Mutating a helical minibinder against an ABM domain-containing protein

The target, an ABM domain-containing protein from Nitrososphaerota: MSKPDKTVKKFFVMLFSGKISEAEKILERLKKSLSDEKEKGYYDALYGIYYAYVNDDYESFVYKLWTNQDFRKQRKKLAEEFRKMAESPFTINPSFYRAWSDFLNMLPELPQPHKLSQKESS

The starting binder: EEEEEEEEEIRIKLAMLKYSLRFLKKRFGFSKFELMVMVNIFIEENPEIDEDAVADVVEEVLKEN

The predicted pose of the binder on its target:
Amino acid sequence: MSKPDKTVKKFFVMLFSGKISEAEKILERLKKSLSDEKEKGYYDALYGIYYAYVNDDYESFVYKLWTNQDFRKQRKKLAEEFRKMAESPFTINPSFYRAWSDFLNMLPELPQPHKLSQKESS
Amino acid sequence: EEEEEEEEEIRIKLAMLKYSLRFLKKRFGFSKFELMVMVNIFIEENPEIDEDAVADVVEEVLKEN
């Protein structure tokens, strides 16, 4: 329950590797498996990460995690803050925050985003 | 009375949404699109709450730049 699903990690690997069609197929499968009311927020957070990345939302928190050194340095602290929000009785959508915490904890194991590494082609 | 409890519950839920949106925006730097994911979830989960009231909360948070 507290560990991210292997399928979720595969989704992020495909997305940031530039395999967008494969990531979309995984996300669609996750929509069905996370359709329970308590888990829908988890899916919606994953969709939000997907959306920000594929639409080049350069103002997004997702993008800042790679483009802003202060955000990268705080990754573990930010993941802990999301985890605390997910565990709070006052949180509207705990599964949404759990997904963001899981994403931040996976970040070191994910490939560098294809869009940010393109200039290294020579 | 049951109606008073429902109105109080709605008021509490809107306050919790406002707090969450402020926190996400100010602490994490969420973009408007990223915040709208949370707002859309809230609307879907609370169909009894007037969408105009939700929109007022969103506008208030966005204006606090």
């Amino acid at each position: 329950m507290s560990k991210p699903d292997k399928t979720v990690k595969k989704f992020f690997v495909m997305l940031f590797s530039g395999k967008i069609s494969e990531a979309e197929k995984i996300l669609e499968r996750l929509k069905k498996s996370l359709s329970d009311e308590k888990e829908k927020g988890y899916y919606d957070a994953l969709y939000g990460i997907y959306y920000a990345y594929v639409n080049d939302d350069y103002e997004s928190f997702v993008y800042k995690l790679w483009t802003n050194q202060d955000f990268r340095k705080q990754r573990k602290k930010l993941a802990e803050e999301f985890r605390k929000m997910a565990e709070s009785p006052f949180t509207i959508n705990p599964s949404f925050y759990r997904a963001w915490s899981d994403f931040l904890n996976m970040l070191p194991e994910l490939p560098q985003p294809h869009k940010l590494s393109q200039k290294e082609s020579s | 009375e049951e109606e008073e409890e429902e109105e109080e519950e709605i008021r509490i839920k809107l306050a919790m949404l406002k707090y969450s949106l402020r926190f996400l925006k100010k602490r994490f730097g969420f973009s408007k699109f990223e915040l709208m994911v949370m707002v859309n979830i809230f609307i879907e989960e609370n169909p009894e709450i007037d969408e105009d009231a939700v929109a007022d909360v969103v506008e208030e948070v966005l204006k606090e730049n």

The site is a largely helical surface with a hydrophobic middle, formed by target Phe61, Phe82, Met85, Phe96, Tyr97 and Trp100. Two target loops flank it, one running from Asp57 to Ser60 and the other from Phe90 to Asn93. The binder meets it with two helices and the turn between them. Nothing here was made or tested, so all structures and binding effects are predictions. Each candidate is built on, and compared with, the best design so far, which we call the reference.

Introduced into the binder, Phe23Leu/Arg27Tyr/Val37Lys sharply lowers predicted affinity. No reliable bound structure emerges, so we can only consult the old contacts. On the first helix, Phe23 rests on target Met85, while Arg27 pairs with target Glu81 and hydrogen-bonds to Gln74. Tyrosine cannot supply that charge, and Lys37, on the second helix, may bring an unwelcome one near target Phe96.

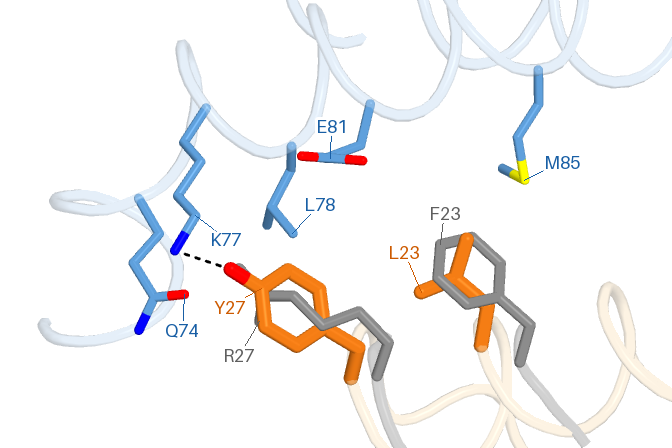
Arg27Tyr and Phe23Leu near target Gln74, Glu81 and Met85, with old side chains gray, new ones orange and target residues blue. Only one of the repeated predictions is pictured each time, with dashes for its possible hydrogen bonds; a bond that most other predictions lack is treated as absent in the text.

The Ser20Glu variant gains predicted affinity and becomes the reference. Serine, on the first helix, offers just a hydrogen bond to target Tyr97. Glutamate keeps it, adds one to the backbone of target Ile92, and lies against Met85, Thr91, Ile92 and Tyr97. Its extra length apparently lets it tie the target's loop and helix together. Binder Ile41 and Glu45 also pick up target Asn93.

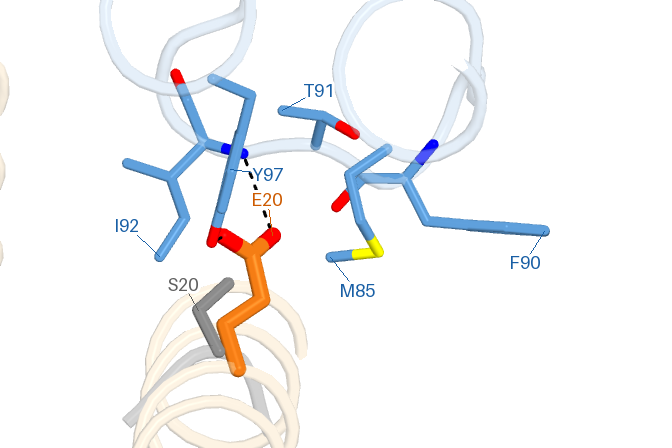
Ser20Glu with target Met85, Thr91, Ile92 and Tyr97.

If you make Phe30Leu/Ser31Lys/Phe33Leu, predicted binding drops steeply, and the complex can no longer be modelled with confidence. In the reference, Phe30 reaches from the turn into target Phe61, Phe82, Phe96 and Trp100, Ser31 hydrogen-bonds to target Asp57, and Phe33 covers target Gly48 and Tyr51. Leucine may fill these aromatic sites poorly, though the three mutations cannot be separated.

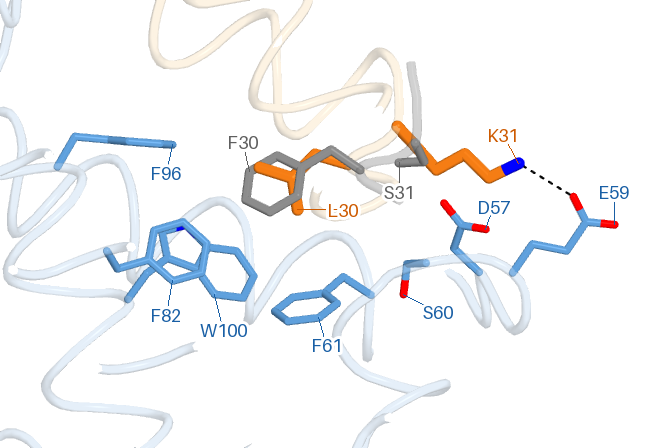
Ser31Lys and Phe30Leu with target Asp57, Glu59, Phe61, Phe82 and Trp100.

With Met16Gln/Leu24Phe/Glu45Asp, computed affinity is badly compromised. Phe24 extends leucine's contact with target Tyr97 to Phe82 and Met85, but Gln16 only grazes target Phe90, where methionine packed. Asp45 loses the hydrogen bond to target Asn93 and sits near the like-charged target Glu37. Binder Leu17 and Met38 also leave target Ile92, suggesting that a looser hold on this loop outweighs the added packing.

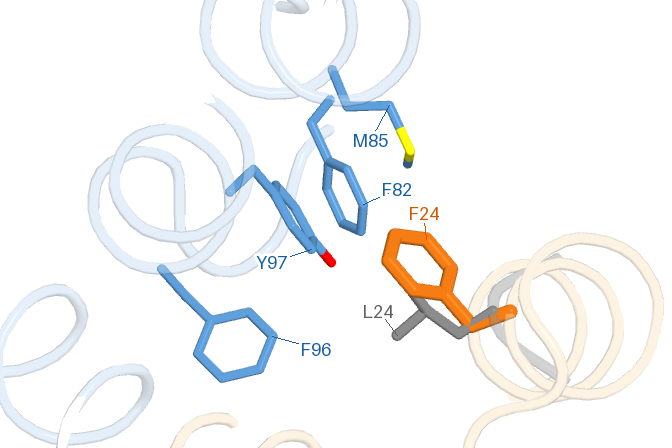
Leu24Phe with target Phe82, Met85, Phe96 and Tyr97.

The Glu20Ile/Phe23Trp/Arg27Leu variant loses predicted affinity. Trp23 spreads from target Met85 onto Glu81, Phe82 and Tyr97, but Ile20 forms neither of glutamate's hydrogen bonds, and Leu27 merely rests on target Glu81, without the salt bridge or the bond to Gln74. The extra hydrophobic surface seems a poor exchange for those polar contacts.

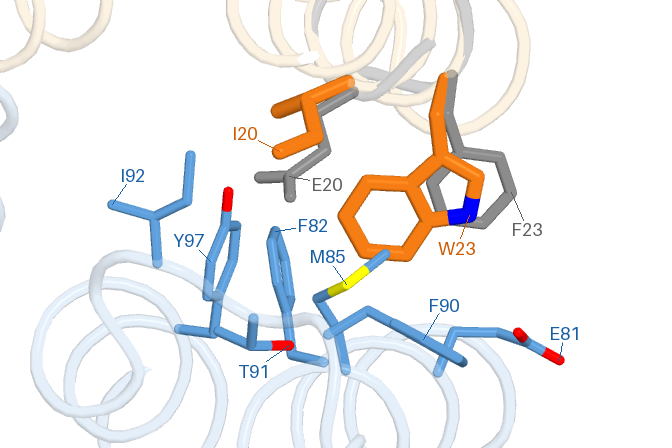
Glu20Ile and Phe23Trp with target Glu81, Phe82, Met85, Ile92 and Tyr97.

Make Glu20Lys alone, and expected binding falls a long way. Lysine only brushes target Ile92 and Tyr97, and binder Leu17 and Met38 again come off Ile92. Length is evidently not enough. The site probably wants a hydrogen-bond acceptor, which a carboxylate is and an ammonium group is not.

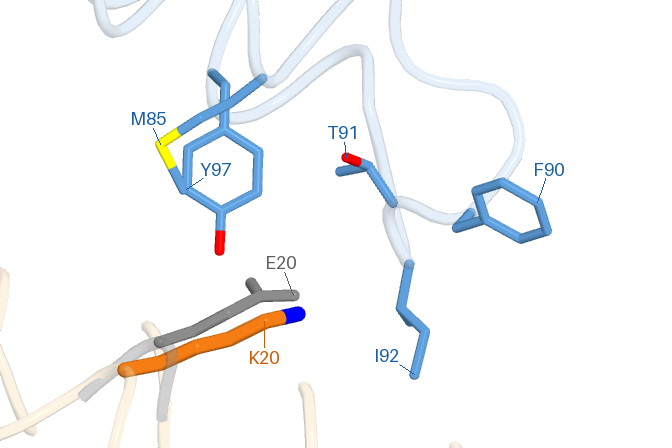
Glu20Lys with target Met85, Thr91, Ile92 and Tyr97.

Introducing Glu20Asp gives a lower predicted affinity. Aspartate keeps the charge and still bonds to and packs against target Tyr97, but it misses the Ile92 backbone and the packing around it. Being one methylene shorter, it seems unable to span both partners.

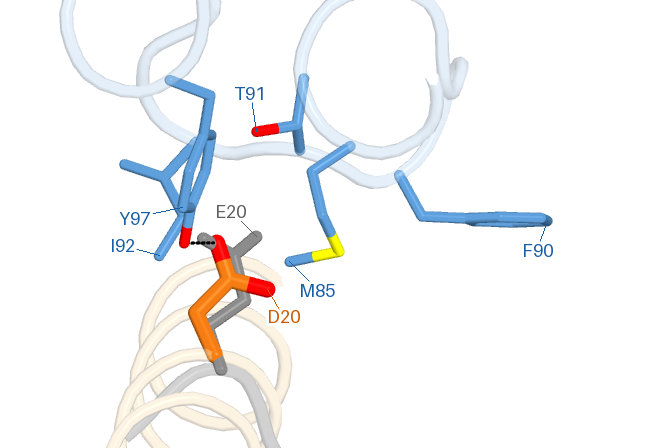
Glu20Asp with target Met85, Ile92 and Tyr97.

The Arg27Asn/Ser31Arg/Glu45Ile variant loses much of its modelled affinity. Arg31 replaces serine's hydrogen bond with salt bridges to target Asp57 and Glu59, which looks attractive. However, Asn27 gives up target Gln74 and Glu81, and Ile45 cannot hydrogen-bond to target Asn93. Around the turn, binder Gly29 loses its bond to target Lys64, and Glu34 its bond to the target Val62 backbone. The new ion pairs do not appear to repay all this.

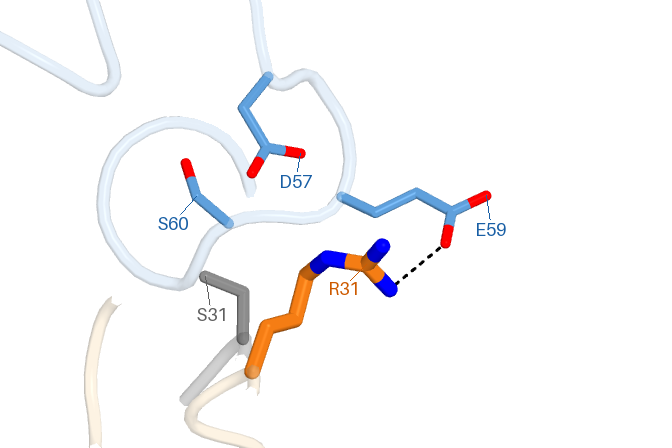
Ser31Arg with target Asp57, Glu59 and Ser60.

If you make Glu20Leu/Val37Thr/Phe42Trp, predicted binding goes down. Leu20, like isoleucine, has no polar tip and makes only glancing contact. On the second helix, Thr37 loosens valine's packing on target Asp44 and Phe96, and Trp42, despite its size, engages target Ile92 less than phenylalanine does.

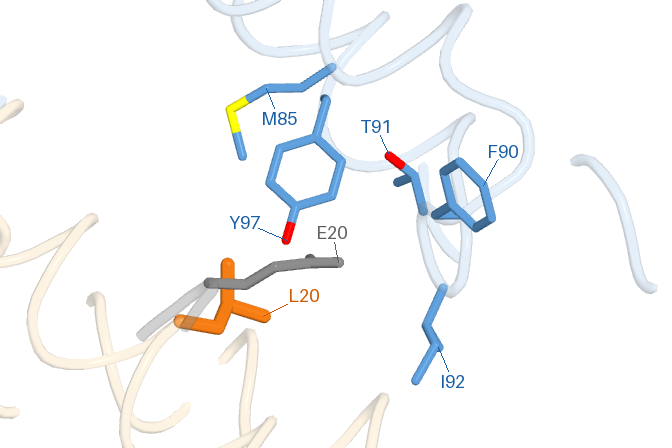
Glu20Leu with target Met85, Ile92 and Tyr97.

Placed in the binder, Glu20Asp/Leu24Met/Phe33Gln reduces computed affinity. Met24 adds target Phe82 and Met85 to its contacts, and Gln33 keeps target Tyr51 while trading Gly48 for Asp57. Asp20 again lacks the bond to the target Ile92 backbone. Since aspartate is unfavorable by itself, we learn only that the other two mutations do not rescue it.

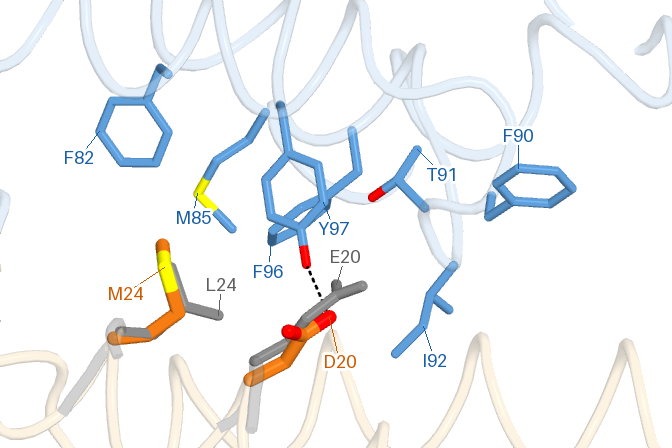
Glu20Asp and Leu24Met with target Phe82, Met85, Ile92 and Tyr97.

The Glu34Ser variant suffers a large loss of predicted affinity. From early in the second helix, glutamate packs against target Ser60 and Phe61 and hydrogen-bonds to the backbone of Phe61 and Val62. Serine scarcely reaches Ser60, and binder Ser31 slips off that residue too. This single mutation suggests that the long carboxylate anchors this end of the interface.

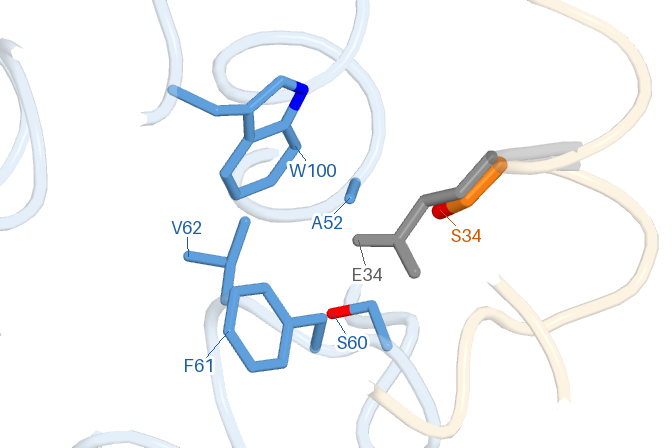
Glu34Ser with target Ser60, Phe61 and Val62.

Make Met16Leu/Phe28Met/Glu45Gln, and predicted binding goes up, giving us a new reference. Leu16 has less contact with target Phe90, while Met28 occupies phenylalanine's place against target Phe61, Leu78 and Phe82. Gln45 keeps the bond to target Asn93 and adds one to the Ile92 backbone, plausibly because an amide can donate as well as accept. Binder Phe23 and Leu24 also gain aromatic neighbors on the target, so the credit cannot be assigned to one mutation.

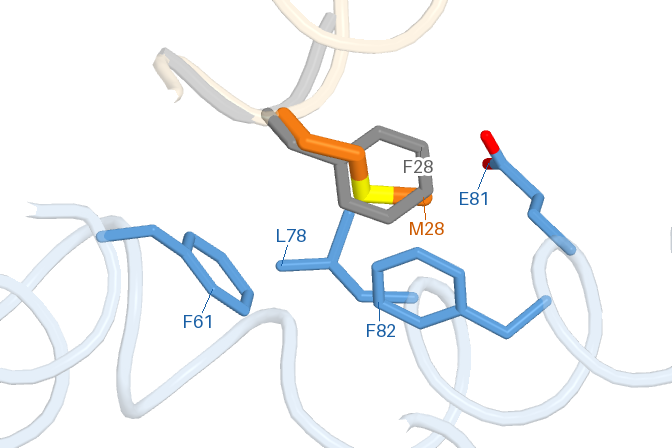
Phe28Met with target Phe61, Leu78 and Phe82.

Introducing Leu16Met/Tyr19Phe/Met38Leu improves modelled affinity, and this candidate takes over as the reference. The restored Met16 packs against target Phe90 again. Phe19, like tyrosine, only skims target Met85, and Leu38 holds target Ile92 and Phe96 but lets go of Tyr97, as does binder Phe23. Beyond the recovered Phe90 packing, the contacts do little to explain the gain.

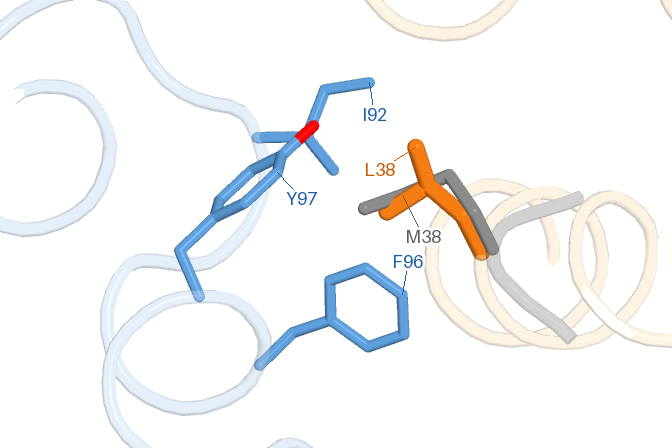
Met38Leu with target Ile92, Phe96 and Tyr97.

The Phe33Tyr/Val37Arg/Leu38Phe variant loses predicted affinity. Tyr33 moves from target Gly48 and Tyr51 to Asp57, Arg37 leaves target Asp44 and Phe96 for Tyr47 and Gly48, and Phe38 exchanges target Ile92 for Tyr97. The first helix gains some packing, but binder Glu34 loses its bond to target Val62. The bulkier side chains may be shifting the second helix off its seat.

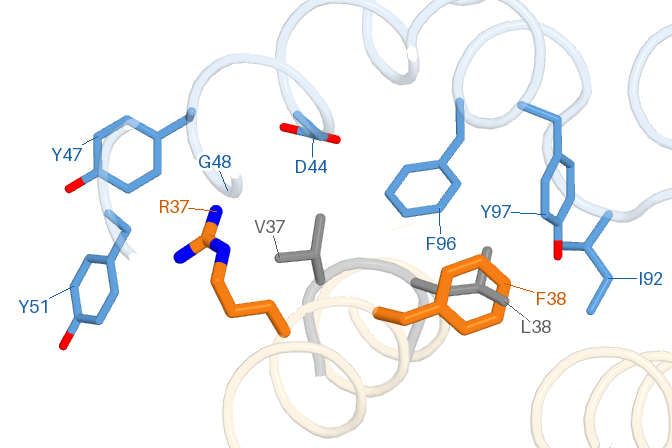
Val37Arg and Leu38Phe with target Asp44, Tyr47, Gly48, Ile92 and Phe96.

If you make Glu2Ser/Phe33Tyr/Glu44Arg, expected binding rises, and the reference moves to this candidate. Position 2 has no lasting target contact either way, and Tyr33 now sits on target Tyr51, though off Gly48. Binder Glu44 pairs with target Lys40 while facing the like charge of target Asp44. Arginine reverses this, pairing with Asp44 and packing along Lys40 despite their shared charge. That may be the better arrangement, but it is not examined alone.

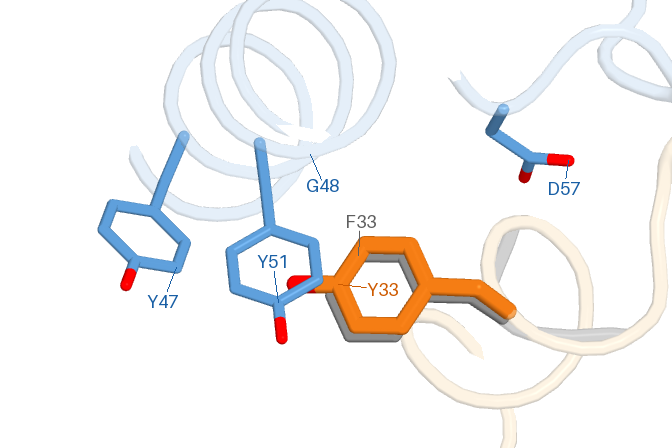
Phe33Tyr with target Gly48, Tyr51 and Asp57.

Introduced into the binder, Tyr33Gln/Glu34Phe/Val37Met weakens predicted affinity. Gln33 stays on target Tyr51, and Met37 keeps target Phe96 while swapping Asp44 for Gly48 and Trp100. Phe34 packs broadly, on target Ala52, Ser60, Phe61, Val62 and Trp100, but cannot make glutamate's backbone hydrogen bonds, and binder Ser31 loses its hold on the target's Asp57 loop. As with serine at position 34, the missing bonds are a likely cost.

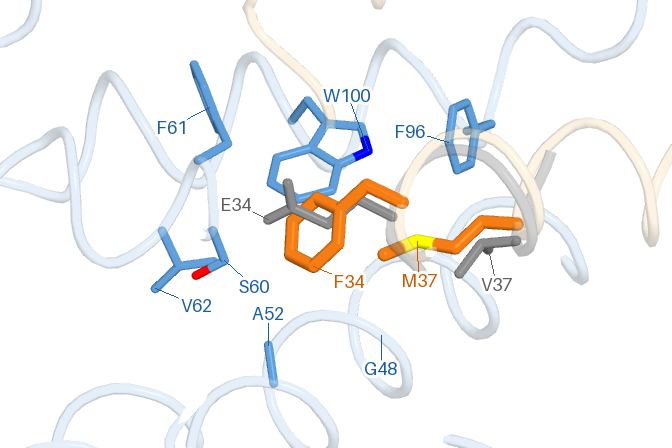
Glu34Phe and Val37Met with target Ser60, Phe61, Val62, Phe96 and Trp100.

The best design overall carries Glu2Ser/Tyr19Phe/Ser20Glu/Phe28Met/Phe33Tyr/Met38Leu/Glu44Arg/Glu45Gln. It has a confidently modelled interface and is predicted to bind far better than the starting binder.

Its sequence: ESEEEEEEEIRIKLAMLKFELRFLKKRMGFSKYELMVLVNIFIRQNPEIDEDAVADVVEEVLKEN

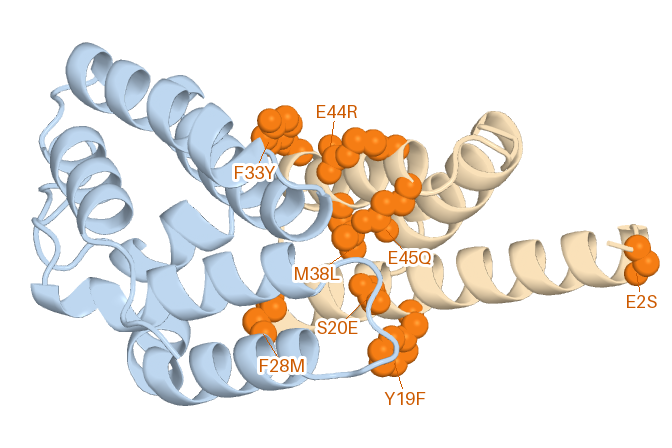
The final complex, with the target pale blue, the binder pale orange and the side chains that differ from the start as orange spheres.

For this target, the predictions favor a hydrophobic center held between two glutamates that hydrogen-bond to the target's backbone. Binder Glu20 bridges target Ile92 and Tyr97, and binder Glu34 engages target Phe61 and Val62. These are the best-supported positions, since single mutations isolate them, and both seem to need reach together with an acceptor.

The remaining preferences rest on combined mutations and on contacts. On the binder, they point to aromatics at 23, 30 and 33, methionine at 16 and 28, and aliphatic side chains at 24, 37 and 38, with Leu17 and Phe42 covering target Ile92. At the rim, the favored design has Arg27 for target Glu81, Ser31 for target Asp57, Arg44 for target Asp44, and Gln45 for target Ile92 and Asn93. The models argue against shortening either glutamate, putting lysine at binder position 20, or adding bulk and salt bridges at the expense of the hydrogen bonds that hold the two ends of the site.